# Variants of an antibody Fv against a DUF4129 domain-containing protein

The target is a DUF4129 domain-containing protein from Pseudonocardiaceae: MTRAGDPWAVARQARTLNEAHDAVGRLRPPPSGEMPVWLEFYRRSAAVYAEVAETDRGHHHEALYWAGREARMAEEIDSRIRSGARAD

The starting Fv, numbered sequentially along each chain, is: VH: QVQLVESGGGVVRPGRSLRLSCAASGFTLSDYVMNWVRQAPGKGLEWVAYILPIGNKKYYRDSVKGRFTISRDDSKNTLYLQMNSLRTEDTAVYYCARLRTKEHPGVLLFLGMDVWGLGTTVTVSS VL: DIVMTQSPLSLSVTPGEPASISCRSSQSLLDLSGYIYLDWYLQKPGHSPQLLIYLVSNRYSGVPDRFSGSGSGTEYTLKISRVEAEDVGVYYCMQSYGSTLTFGQGTKLEIK

A model of the two together, with the target as the first chain:
Amino acid sequence: MTRAGDPWAVARQARTLNEAHDAVGRLRPPPSGEMPVWLEFYRRSAAVYAEVAETDRGHHHEALYWAGREARMAEEIDSRIRSGARAD
Amino acid sequence: QVQLVESGGGVVRPGRSLRLSCAASGFTLSDYVMNWVRQAPGKGLEWVAYILPIGNKKYYRDSVKGRFTISRDDSKNTLYLQMNSLRTEDTAVYYCARLRTKEHPGVLLFLGMDVWGLGTTVTVSS
Amino acid sequence: DIVMTQSPLSLSVTPGEPASISCRSSQSLLDLSGYIYLDWYLQKPGHSPQLLIYLVSNRYSGVPDRFSGSGSGTEYTLKISRVEAEDVGVYYCMQSYGSTLTFGQGTKLEIK
Repeated sequence: MTRAGDPWAVARQARTLNEAHDAVGRLRPPPSGEMPVWLEFYRRSAAVYAEVAETDRGHHHEALYWAGREARMAEEIDSRIRSGARAD
Repeated sequence: QVQLVESGGGVVRPGRSLRLSCAASGFTLSDYVMNWVRQAPGKGLEWVAYILPIGNKKYYRDSVKGRFTISRDDSKNTLYLQMNSLRTEDTAVYYCARLRTKEHPGVLLFLGMDVWGLGTTVTVSS
Repeated sequence: DIVMTQSPLSLSVTPGEPASISCRSSQSLLDLSGYIYLDWYLQKPGHSPQLLIYLVSNRYSGVPDRFSGSGSGTEYTLKISRVEAEDVGVYYCMQSYGSTLTFGQGTKLEIK
């Protein structure tokens, strides 16, 4: 049996900033989530906002802000994962 | 001192490909929205593409979408424009340009293209 | 795409006199956060473009205060209070409101 649906399917279909916020918000991991789970969340949410920047013309600069912020969070987590692996 | 230097221009026939390079010095290219802007002989400025400072999202003018690819190599601090299926209307001087941004809560401001290269010439002729 | 229309396309100005260049957009450049994405550039003969004004009215570093920008909605103006010989060239407005950027067709400024 395949997974019970792609949890990001709705988010990838977002066309407006509000739709992206709603869909990404539903997918946000709990604060106790593991770093790889948060890394995937930030990478995928950055991609959602970057696509919405193209489709929601009136919110282009707002969507770019969110795309950049989520991408920076992903980079920070990825860097911490790599630093931990090297230190091990 | 901040500088952009384009290269890779030349004379080619329609349907061929060229790759333009833009070497940045004095700043980290991946911290900015980087642009290609072109100017046909005797004509005005025409924006071609930009790439976001974080992530890999790219935006193109409609007439080049699917034919041109903007990219960057952070280890070389270099911006690229891969131009495929070239047409005579692509004949121009190609500039790279650095666009400043500023984050405010909830919005990424574009503050103008403050650094430009000298350009590299692309001629597409039969 | 948003069409940017400049007028006049060329002008001749006596040194020391004012100049005014207009730029009209085919739609508003105001985003929902209240910012207006309109810039002005100068291309001097034989040179690359240089930034003069960003976000309608903010002078870029090193730009003399005789240059000023104004406007709202779909109408924007660049004014030079006192034209000098170094101001010759082609002036462009540009919008960065949406995911594509569009320049006006340019205004050539000459000295009489």

All structures and binding effects described here are computed, not measured.

1. VH V107M + VL Y37T: predicted affinity declines from the starting design. VH V107 originally rests against target H61 and E62, and the VL Y37 ring also lies against H61. The variant cannot be placed reliably, so its contacts are unknown. Methionine may crowd the site, or threonine may be too short to replace the ring.

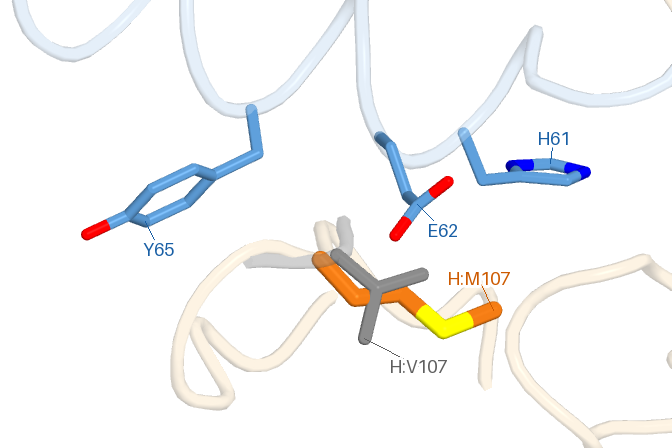
VH V107M, with the old side chain in gray, the new one in orange, and target H61, E62 and Y65 in blue. In every panel, a dashed line is a polar contact in that particular model; the text goes by what most predictions agree on, which may be fewer bonds.

2. For VH V107Y + VL L32H + VL S96G, the computed consequence for binding is a loss. Beforehand, VH V107 touches target H61 and E62, VL L32 touches target H59, and the VL S96 backbone hydrogen-bonds to H61. No dependable complex emerges afterward. Tyrosine's bulk, histidine's polarity or glycine's flexibility could each be responsible.

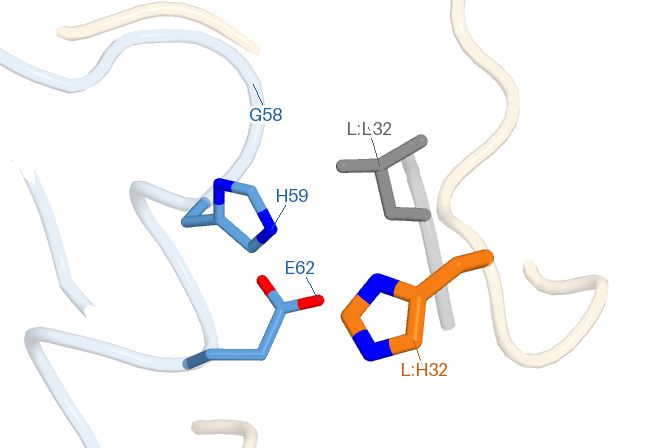
VL L32H, overlaid on the earlier design's pose, near target G58, H59 and E62.

3. VL Y37S is predicted to hurt binding. This single mutation removes the CDR-L1 ring that lies against target H61. The new arrangement is uncertain, but serine keeps a hydroxyl and still fares worse, which suggests that tyrosine's reach and aromatic surface are what count.

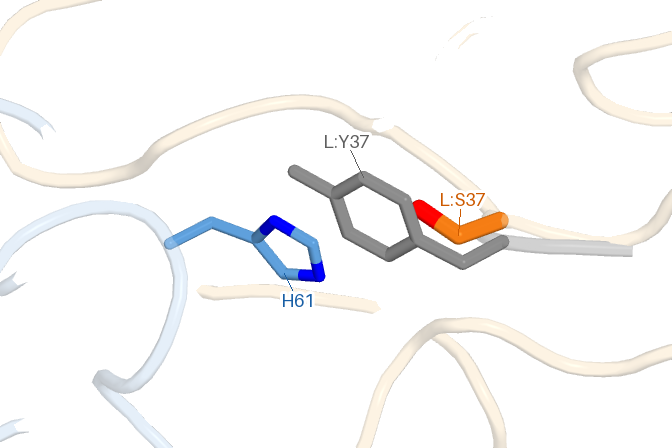
VL Y37S, overlaid on the earlier design's pose, beside target H61.

4. VH F110N + VL S33N: modelled affinity falls, and the starting design remains the best so far. There, VH F110 covers target H61 and L64, while VL S33 hydrogen-bonds to target E62. The variant has no trustworthy pose. A small polar amide is probably a poor substitute for the phenyl ring, though the VL mutation may also contribute.

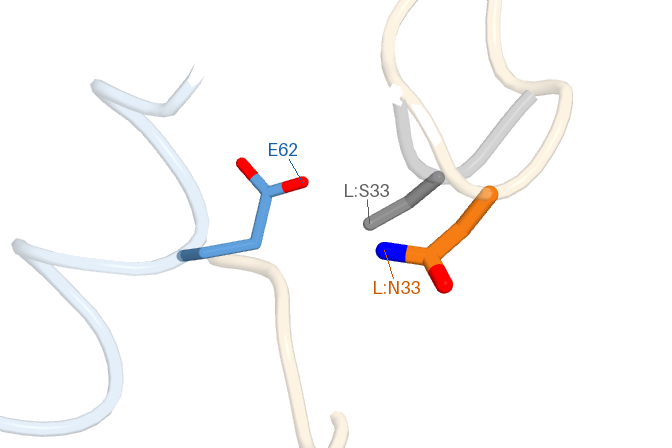
VL S33N, overlaid on the earlier design's pose, beside target E62.

5. For VL S33K, the predicted consequence for binding is a gain. In CDR-L1, serine's hydrogen bond to target E62 gives way to lysine packing against the same residue. A longer, positive side chain plausibly suits this acidic spot, although no salt bridge is modelled. The mutation is carried forward.

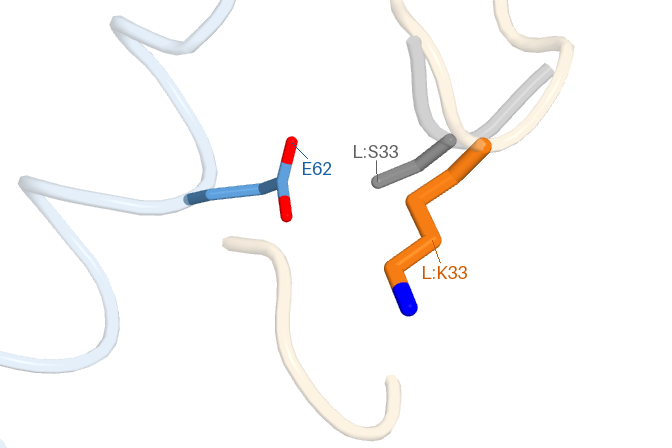
VL S33K beside target E62.

6. VH L52I + VH L108H + VL D31E is expected to weaken binding. In the best design so far, both leucines touch target L64, the VH L108 backbone hydrogen-bonds to target H61, and VL D31 only grazes target G58 and H61. The new contacts cannot be assigned. Putting polar histidine against a leucine is one plausible cost, but the mutations are not tested separately.

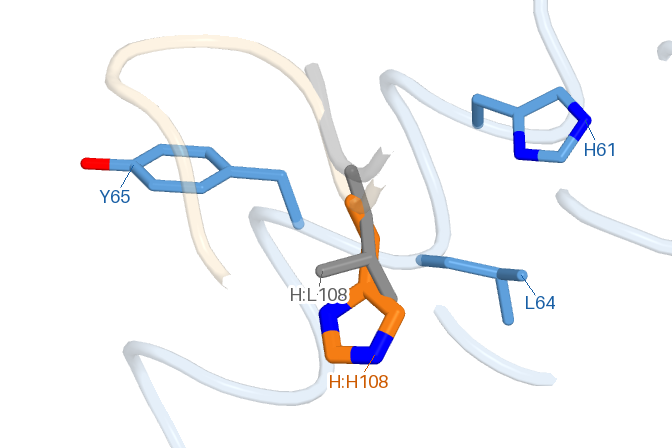
VH L108H with target H61, L64 and Y65.

7. VH F110H: predicted affinity drops far below that of the best design so far. This CDR-H3 phenylalanine sits against target H61 and L64, and with histidine the Fv finds no convincing placement. Since histidine is also aromatic, the position seems to need the larger, more hydrophobic ring, in keeping with the asparagine result in variant 4.

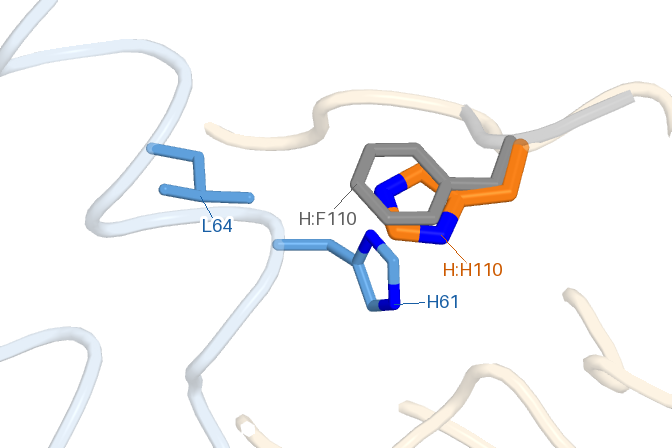
VH F110H, overlaid on the earlier design's pose, with target H61 and L64.

8. For VH L52W + VH Y59F, both in CDR-H2, the computed effect on binding is a gain. Tryptophan keeps leucine's contact with target L64 and extends to A67 and G68. Phenylalanine stays against target A53, E54 and H60, but gives up tyrosine's contact with L64 and its hydrogen bond to the A50 backbone. Elsewhere, VH I54 now meets target G68, and VL S99 meets target H60. Broader nonpolar packing may explain the gain, and both mutations join VL S33K in the best design so far.

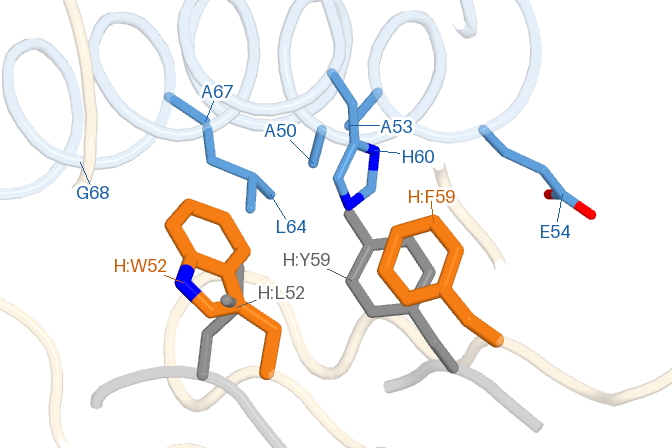
VH L52W + VH Y59F with target A50, A53, E54, H60, L64, A67 and G68.

9. VH F59Y + VL K33S + VL G98D appears, in the prediction, to hurt binding. Tyrosine regains its hydrogen bond to the target A50 backbone, and neither residue at VL 33 holds a steady contact. Where VL G98 only brushes target R57 and H60, aspartate lies against R57 and forms a salt bridge, while VL T100 adds a hydrogen bond to that arginine. These apparently useful contacts do not explain the decline.

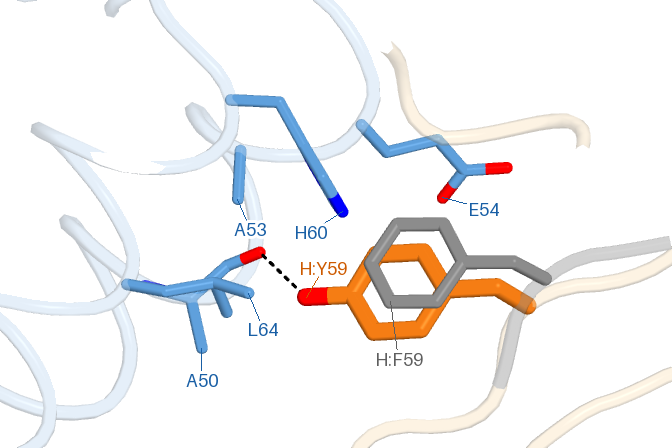
VH F59Y with target A50, A53, E54, H60 and L64.

10. VH Y50K + VH E103M + VL Y97R: computed affinity declines sharply. In the best design so far, VH Y50 hydrogen-bonds to target H60, and VH E103 forms a salt bridge with target R72. VL Y97 touches target G58 and bonds to H61 through its backbone. No reliable pose follows. Methionine cannot keep the salt bridge, and the new positive charges may be unwelcome near the target's histidines and arginines.

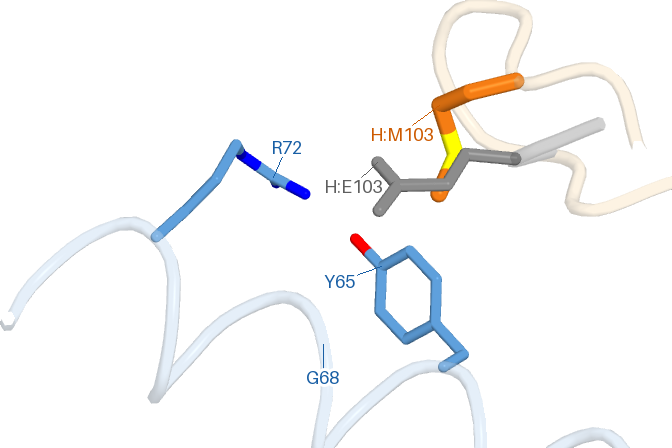
VH E103M, overlaid on the earlier design's pose, with target Y65, G68 and R72.

11. For VH F59Y + VL K33S, the modelled consequence for binding is a large loss. Tyrosine again bonds to the target A50 backbone, serine grazes target E62 where lysine has no steady contact, and VL S99 gains contact with target E54. Nothing here accounts for so large a drop. Variant 9 differs only by also having VL G98D and loses less, which suggests that the aspartate helps.

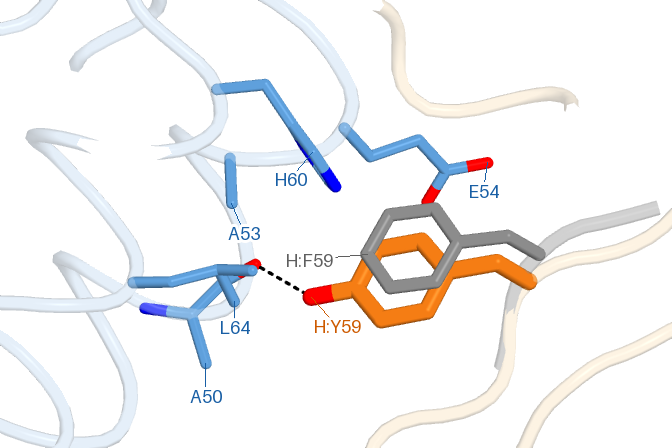
VH F59Y among target A50, A53, E54, H60 and L64.

12. VH G106L + VL S96P + VL S99N is predicted to hurt binding badly. Beforehand, VH G106 skims target H61, E62 and Y65, the VL S96 backbone bonds to H61, and VL S99 rests on target H60. The variant's geometry is unresolved. Leucine may not fit where glycine does, proline may distort CDR-L3, and asparagine may crowd target H60.

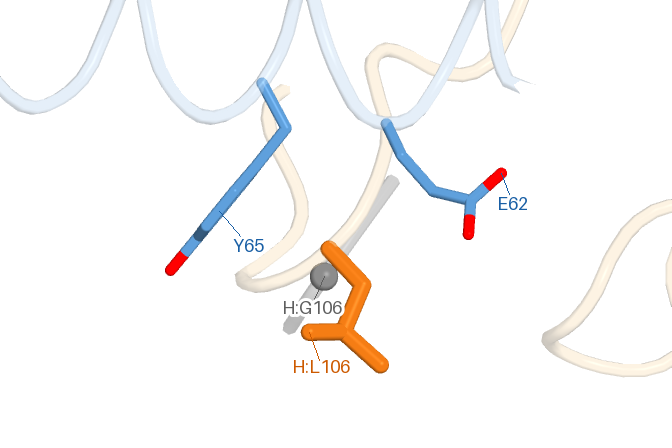
VH G106L, overlaid on the earlier design's pose, near target E62 and Y65.

13. VH F59Y + VL L32G: expected affinity declines from the best design so far. The tyrosine bond to target A50 returns. VL L32 has only glancing contact with target H59 and E62, and glycine keeps just the latter. VH E103 and VH L108 both gain packing against target Y65. Every variant restoring this tyrosine fares worse, so its hydroxyl may cost more to bury than its bond repays, though it is never changed alone.

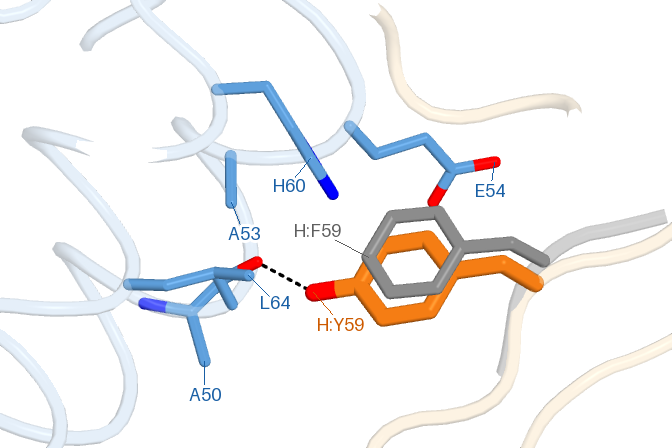
VH F59Y beside target A50, A53, E54, H60 and L64.

14. For VH W52L + VL L32G + VL G98D, the predicted effect on binding is a gain. Leucine keeps only target L64 of tryptophan's partners, VH I54 leaves target G68, and VL G32 has no steady contact. In exchange, VH E103 and VH L108 meet target Y65. VL D98 replaces glycine's faint touch with packing and a salt bridge to target R57, which VL T100 also hydrogen-bonds. Engaging this loop arginine plausibly outweighs the lost packing, although the three mutations share the credit. All are carried forward.

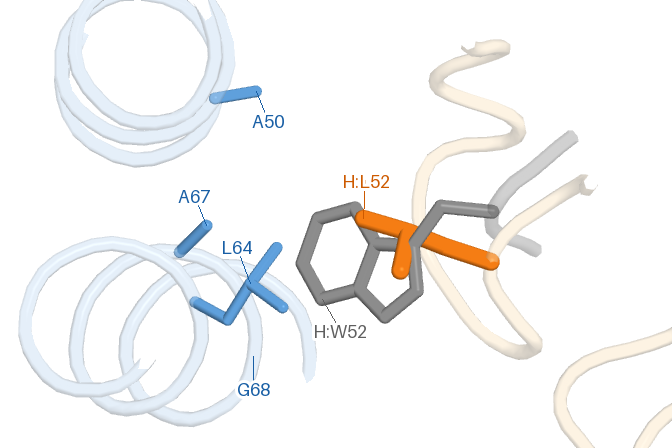
VH W52L with target A50, L64, A67 and G68.

15. VH L108I + VL D98G is computed to weaken binding greatly. Isoleucine preserves leucine's backbone bonds to target H61 and its packing against L64 and Y65, though VH I54 loses target A71. Glycine only skims target R57 and H60, and R57 loses its salt bridges to VL D98 and VL D1 along with its hydrogen bond to VL T100. Losing that network is the likelier cause, but a cost from isoleucine's branching cannot be excluded.

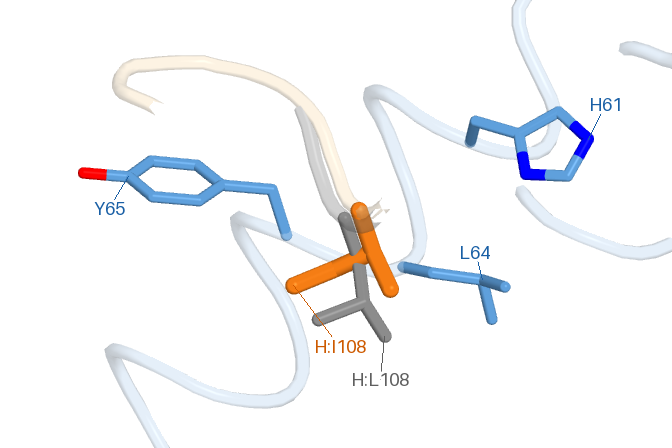
VH L108I with target H61, L64 and Y65.

The best design overall is variant 14, which carries VH Y59F + VL L32G + VL S33K + VL G98D relative to the start and is predicted to bind far better: VH: QVQLVESGGGVVRPGRSLRLSCAASGFTLSDYVMNWVRQAPGKGLEWVAYILPIGNKKFYRDSVKGRFTISRDDSKNTLYLQMNSLRTEDTAVYYCARLRTKEHPGVLLFLGMDVWGLGTTVTVSS VL: DIVMTQSPLSLSVTPGEPASISCRSSQSLLDGKGYIYLDWYLQKPGHSPQLLIYLVSNRYSGVPDRFSGSGSGTEYTLKISRVEAEDVGVYYCMQSYDSTLTFGQGTKLEIK

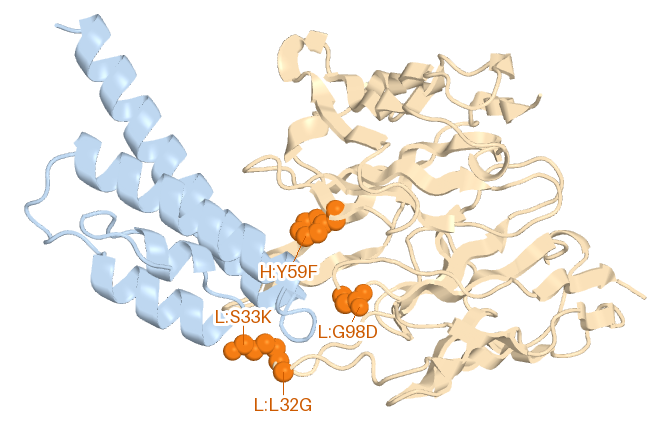
The final complex, with the target in pale blue, the binder in pale orange and the side chains that differ from the start as orange spheres.

The predictions favor a binder that covers the target's helical H60, H61, L64 and Y65 with hydrophobic and aromatic side chains. The clearest cases are phenylalanine at VH 110 and tyrosine at VL 37. Combined mutations also support valine at VH 107, leucine at VH 108 and phenylalanine over tyrosine at VH 59, while VH 52 accommodates leucine or tryptophan. Hydrogen bonds complete this core, from VH Y50 to target H60 and from the backbones of VH L108, VL S96 and VL Y97 to target H61.

Around the core, the predictions favor complementary charges: aspartate at VL 98 for target R57, lysine at VL 33 near target E62, and glutamate at VH 103 for target R72. VH K57 and VH K65, which are never varied, pair with the target's acidic E51 and E54 patch.

They argue against smaller or more polar replacements for the rings around target H61 and, less certainly, against bulk at VH 106, glycine or proline at VL 96, and positive charge at VH 50 or VL 97. An extra hydrogen bond is not in itself a reason to expect tighter binding.